# Editing a minibinder against a Roadblock/LAMTOR2 domain protein

A phenylalanine stood out in the binding site, projecting from a target helix between the binder's first helix and its sheet. The target was a Roadblock/LAMTOR2 domain-containing protein from a Euryarchaeota archaeon, and the design was a 75-residue minibinder. All structures and outcomes were inferred from computational predictions rather than measured.

Target sequence: MIEDLLEQISNNSSVESCGIFDLNGLLIVSSGNKDHLDKISNSMHRILDENSKQFHSLDVEPINCITLIGEKGITLFWPLKESSALVLKIDGEGNLGMIRKQISELIPRIESLI

Starting design: SAAERIAGSVERTFGGPFDPAPIKRRPGETPDETFERARALVGDDPRLALLIESDRAVLVPAESTPALRERIAAQ

Predicted starting complex, target first:
């Protein structure tokens, strides 16, 4: 079940929250504190939608992940199939490399369940 | 330019400057290695940093850090 998979992701002590959004920006499922996840997801989708031709022109497609690093932590955004998305918030002390690798390995399973 | 349009879109969306510079994947480098090299170039500056990643490159905010621009040019 997709809920069990998000719970597994949230068991990592560095993960503050995660959520999956559909093509309309509707939160399908989340784990942890969902505050502001929707605003971040919508902002990242806007970047992708407004600049698709520009990313193509720069030869940087497909966009696999967007990482926002700030004073309050790190937010990761993975575009999924059919314009859905996974958003993950982690604290700034987390091992970003290990988390990125773990989530990348789960993406095929996540996409199969949504 | 394509970079200028992306910069404008990010600035409107997040409220800060973003002058994207591509850190291209090197021959034999994995996408994770490219990302870590790009992240090392951005550094631990507590300012907002946005990294946009593909199989081929990572776009980093060159304008926010003159030292970053120099390190990118040295690549």
């Amino acid at each position: 079940m997709i809920e069990d998979l998000l719970e597994q992701i949230s068991n990592n002590s560095s993960v503050e929250s995660c959520g999956i959004f559909d093509l309309n920006g509707l939160l399908i499922v989340s784990s942890g504190n969902k505050d502001h996840l929707d605003k971040i997801s919508n902002s990242m989708h806007r970047i992708l939608d407004e600049n698709s031709k520009q990313f193509h022109s720069l030869d940087v497609e497909p966009i696999n992940c967007i990482t926002l690093i700030g004073e309050k932590g790190i937010t990761l955004f993975w575009p999924l199939k059919e314009s859905s998305a996974l958003v993950l918030k982690i604290d700034g002390e987390g091992n970003l490399g290990m988390i990125r690798k773990q989530i990348s390995e789960l993406i095929p399973r996540i996409e199969s369940l949504i | 330019s394509a970079a200028e349009r992306i910069a404008g879109s990010v600035e409107r969306t997040f409220g800060g400057p973003f002058d994207p510079a591509p850190i291209k994947r090197r021959p034999g480098e994995t996408p994770d290695e490219t990302f870590e090299r790009a992240r090392a170039l951005v550094g631990d500056d507590p300012r907002l940093a946005l990294l946009i990643e593909s199989d081929r490159a990572v776009l980093v905010p060159a304008e926010s850090t003159p030292a970053l621009r120099e390190r990118i040019a040295a690549q």

At the start, binder helix 1 lay along the target helix bearing I47 and that phenylalanine, F55. Binder strand 2 paired with the target strand from N64 to I69, and binder helix 2 met target L96 and R100. Each variant was built on, and compared with, the best design so far, called the working design.

Variant 1. Once S54→W was introduced, the binder became far weaker in the prediction. At the end of strand 2, serine had hydrogen-bonded to the backbone of target V60 and rested against V60 and I63. Tryptophan kept only the V60 packing, and binder R56 and L59 also lost contacts, suggesting that the ring was too bulky here.

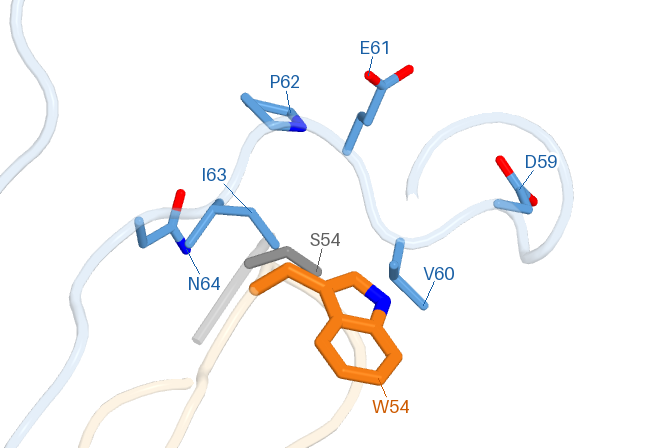
S54→W near target V60 and I63, with the old side chain gray, the new one orange and target residues blue. Throughout, dashed lines are the polar contacts of just the one model drawn; the text follows the consensus of the predictions, so the two can differ.

Variant 2. In a word, the prediction for F35→N was worse, and by a wide margin. The helix 2 phenylalanine had covered target T67, L96 and R100; with asparagine, the binder could not be placed reliably. A small polar amide probably could not replace that broad nonpolar surface.

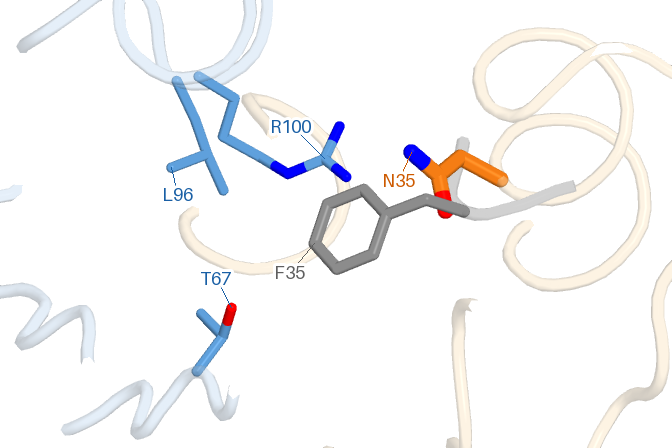
F35→N, laid onto the earlier design's pose, beside target T67, L96 and R100.

Variant 3. Here is what R56→N did to this binder: it raised predicted affinity. In the loop after strand 2, a salt bridge to target D59 became a hydrogen bond. Binder S54 gained contact with target E61 while losing its V60 hydrogen bond and I63 packing. The shorter side chain may have let the loop settle more comfortably. This became the working design.

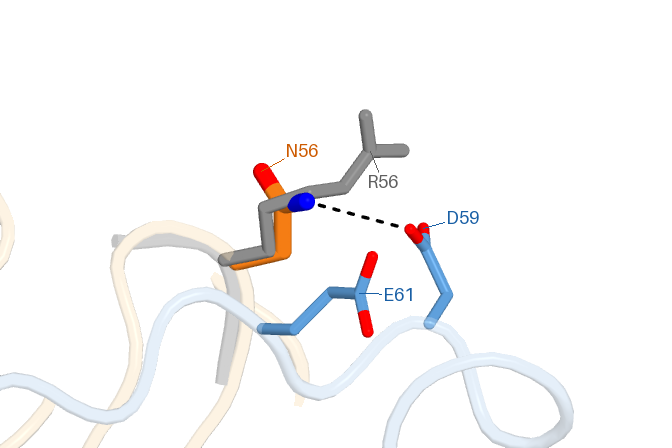
R56→N beside target D59 and E61.

Variant 4. As modelled, R5→S, T13→I, F14→Q and D55→L together appeared to compromise binding severely. No dependable pose emerged. Binder F14, on helix 1, had lain against target S43, M44, I47 and L68, a mostly nonpolar patch that glutamine might suit poorly, but the four effects could not be separated.

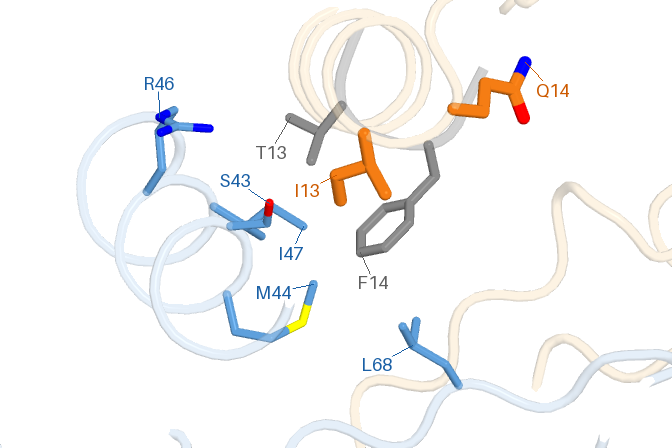
F14→Q and T13→I near target S43, M44, I47 and L68.

Variant 5. For the D32→S, A49→L, L50→F and I52→T variant, computed affinity declined sharply. Serine gave up the helix 2 salt bridge to target R100. On strand 2, F50 traded target L68 for I47, and T52 lost target F55 and I66. Binder L49 kept its backbone pairing, so the damage probably lay in side-chain contacts.

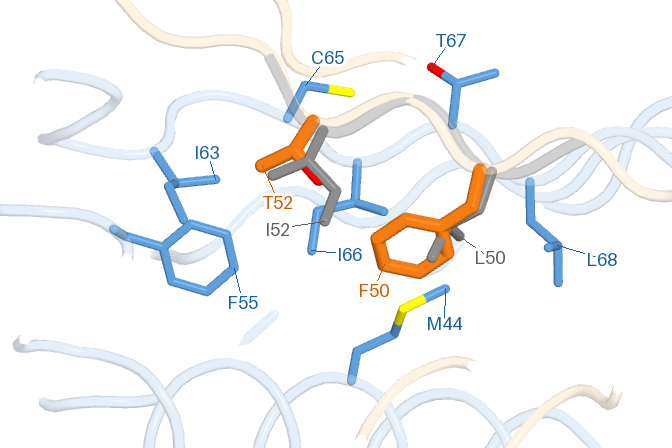
L50→F and I52→T among target M44, F55, I63 and I66.

Variant 6. With R5→N, F35→D and A57→F introduced, the design became a much weaker predicted binder. Its placement was uncertain. Losing the ring of binder F35 had been enough in variant 2, though the edits beside target Q54 and V60 may have contributed.

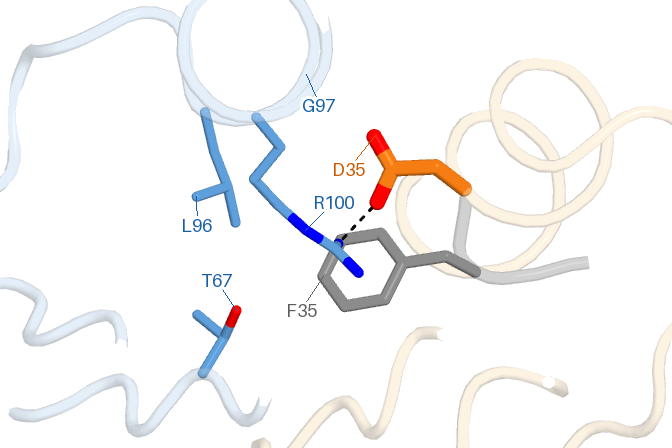
F35→D beside target T67, L96 and R100.

Variant 7. The one-word prediction for D55→S was worse. The loop aspartate had hydrogen-bonded to target N64, which serine only grazed. The longer carboxylate was probably better placed to accept a bond from that asparagine.

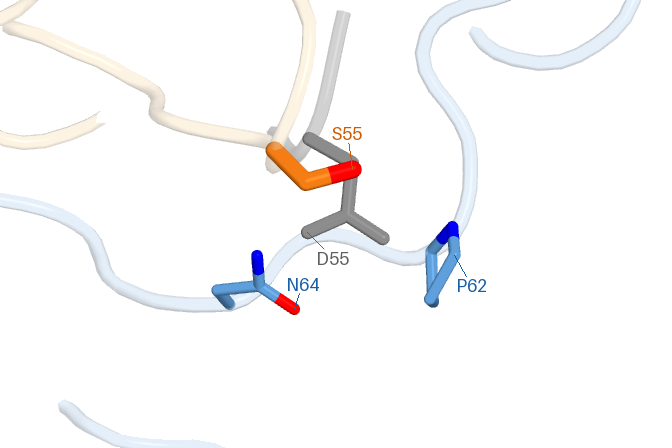
D55→S beside target P62 and N64.

Variant 8. What F35→E, L50→M and E53→N did was lower predicted affinity greatly. Binder E35 formed a salt bridge with target R100 but left T67 and L96, while the bridges from binder positions 32 and 53 vanished. Methionine kept the leucine's partners. One new charge pair apparently could not repay the losses around that arginine.

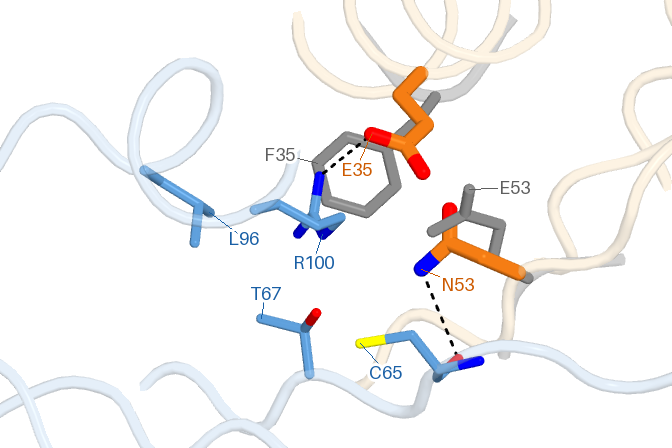
E53→N and F35→E near target C65, T67, L96 and R100.

Variant 9. In the computation, S54→K appeared to compromise binding badly. Serine had sat against target V60 and E61, whereas lysine left no trustworthy pose. Taken with the tryptophan result, this suggested a need for a small residue, especially since variant 3 had improved without the serine's original hydrogen bond.

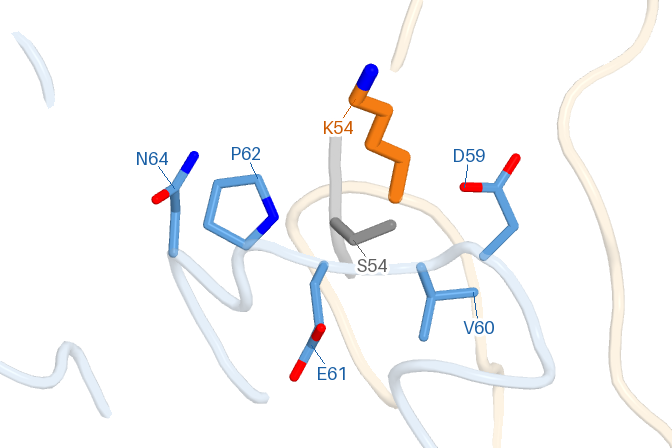
S54→K beside target D59, V60 and E61.

Variant 10. For R5→I, P46→S, A49→I and N56→V, expected affinity fell steeply. The replaced residues included partners of target Q54, I69 and D59, but the new complex was too uncertain for contacts to explain the loss.

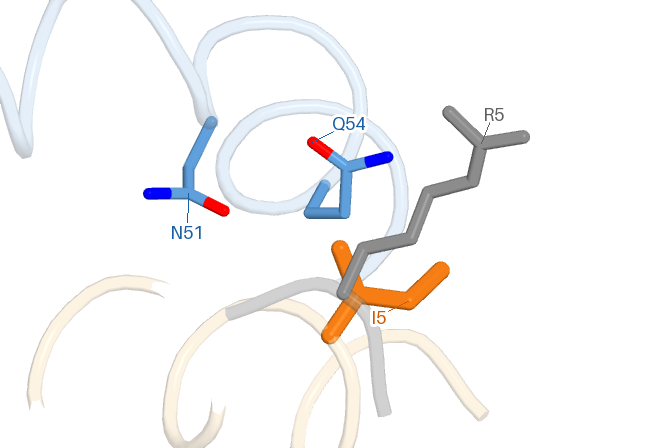
R5→I beside target N51 and Q54.

Variant 11. Once R5→M, I52→T and E53→I were in place, the binder was predicted to be far weaker. Again no reliable pose formed. Binder I52 had nestled among target F55, I63 and I66, and binder E53 had paired with target R100. Making the first polar and the second nonpolar plausibly mismatched both surroundings, though neither edit was isolated.

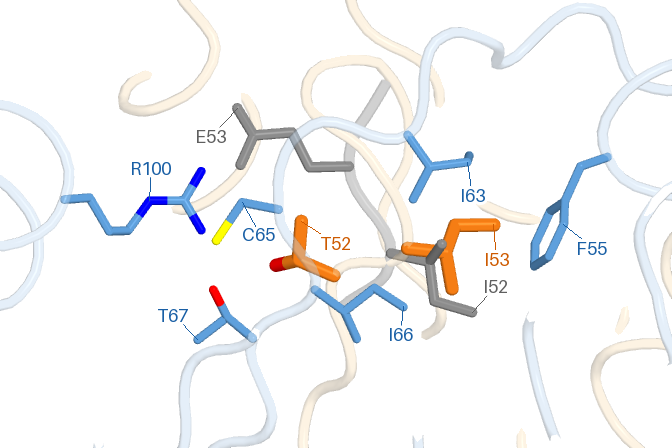
E53→I and I52→T near target F55, I63, I66 and R100.

Variant 12. Summed up in a word, the prediction for T13→I, A49→R and L51→F was neutral. Binder I13 added contact with target R46, while R49 and F51 kept their strand pairing and leaned on target I69. The extra packing brought no clear gain, and the edits were not kept.

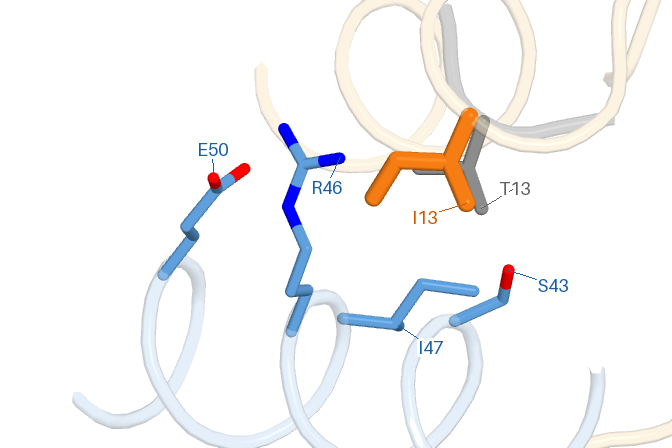
T13→I beside target S43, R46 and I47.

Variant 13. Here is what T13→E, R47→K, A49→R and L51→F did: they raised computed affinity. On helix 1, E13 hydrogen-bonded to target S43 and formed a salt bridge with target R46. Binder R49 and R39 paired with target E93, F51 covered target T67 and I69, and K47 only brushed the surface. Comparison with variant 12 pointed to the glutamate's complementary charge, although K47 also differed. All four edits entered the working design.

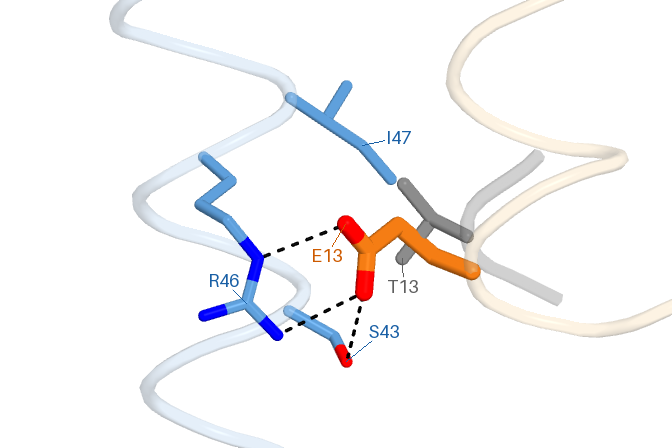
T13→E beside target S43, R46 and I47.

Variant 14. By prediction, I6→S, K47→Y and L50→F appeared to compromise binding. Serine lost the isoleucine's hold on target N51, Q54 and F55, tyrosine found no lasting partner, and phenylalanine added target M44 and I47. The pose shifted, and binder A2 and R5 lost their contacts. A missing anchor, a bulkier strand residue, or both may have displaced helix 1.

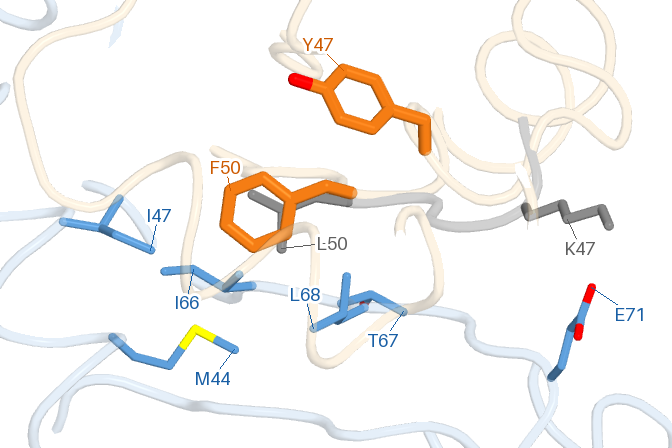
L50→F and K47→Y near target M44, I47, L68 and E71.

Variant 15. For E36→V, L48→A and I52→E, modelled affinity dropped a long way. Valine made no consistent contact, alanine lost target L68, and both bridges to target E93 disappeared. Binder E52 still met target F55 and I66, where burying a charge was probably costly.

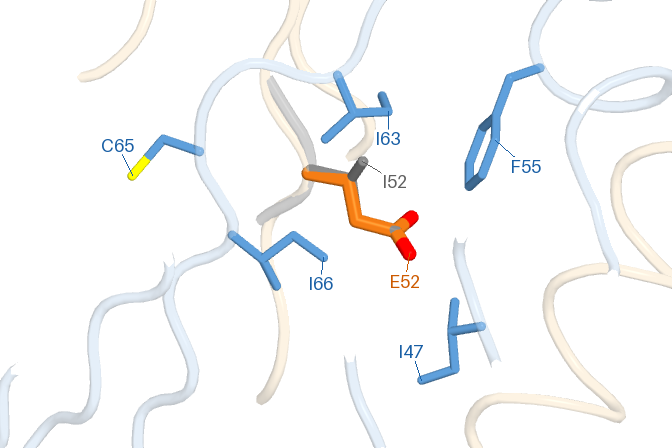
I52→E among target F55, I63 and I66.

Variant 16. Once I6→V, E11→S and P61→V were introduced, the design became a tighter predicted binder. Unlike serine, valine at position 6 kept target N51, Q54 and F55. Binder A3, L50 and I52 gained target L58, M44 and V60 respectively, while binder F14 and L59 lost some packing. Binder positions 11 and 61 had no stable target partners, so any contribution was presumably indirect. All three edits joined the working design.

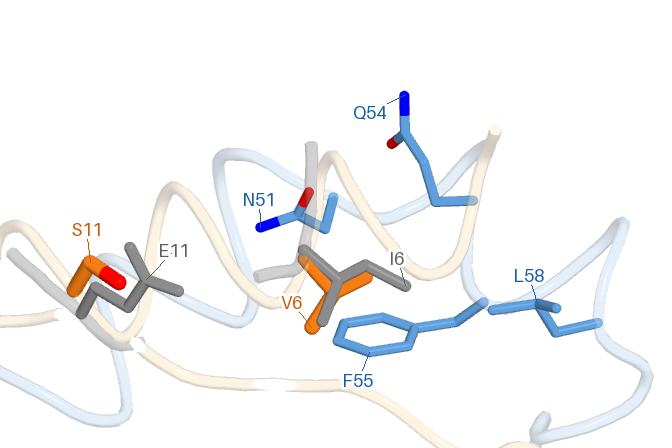
I6→V and E11→S with target N51, Q54, F55 and L58.

Variant 17. The word for R5→Q, S9→T and A40→R, as predicted, was neutral. On helix 1, Q5 gained a hydrogen bond to target Q54, while T9 exchanged its bond to target E50 for packing. Binder R40 found no steady partner. Gains and losses may have cancelled, and the working design stood.

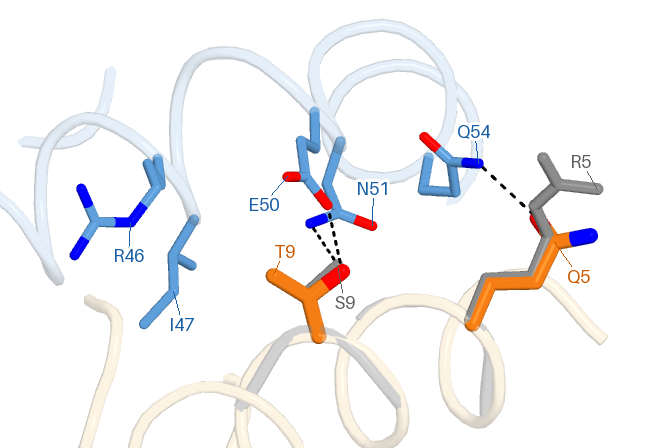
S9→T and R5→Q near target I47, E50, N51 and Q54.

The best design was variant 16, predicted to bind far better than the start. It carried I6→V, E11→S, T13→E, R47→K, A49→R, L51→F, R56→N and P61→V.

Final design: SAAERVAGSVSREFGGPFDPAPIKRRPGETPDETFERARALVGDDPKLRLFIESDNAVLVVAESTPALRERIAAQ

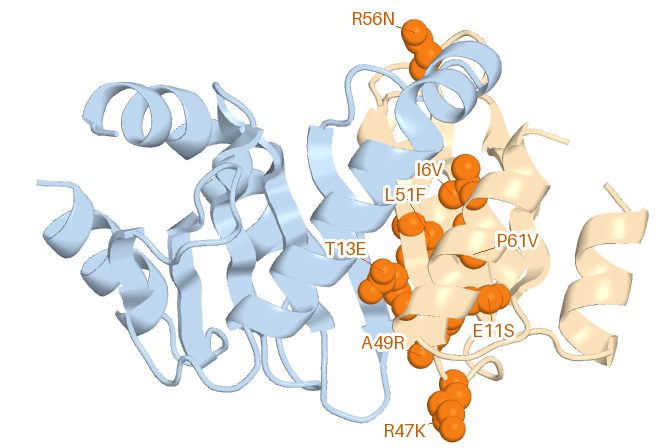
The final complex, with the target pale blue, the binder pale orange and side chains that differ from the start as orange spheres.

Against this target, the predictions favored a binder strand paired along target N64 to I69, with nonpolar side chains at binder 48, 50 and 52. Around target R100, they favored phenylalanine at binder 35, accompanied by acids at 32 and 53. The best helix 1 had valine at 6 against target F55, glutamate at 13 facing target R46, and phenylalanine at 14, although that evidence came from combined edits. Single edits supported compact polar residues at the binder's turn: S54, D55 and N56. The predictions argued against large side chains at binder 54 and polar replacements at 35, and, less directly, against polar residues at 6 or 52.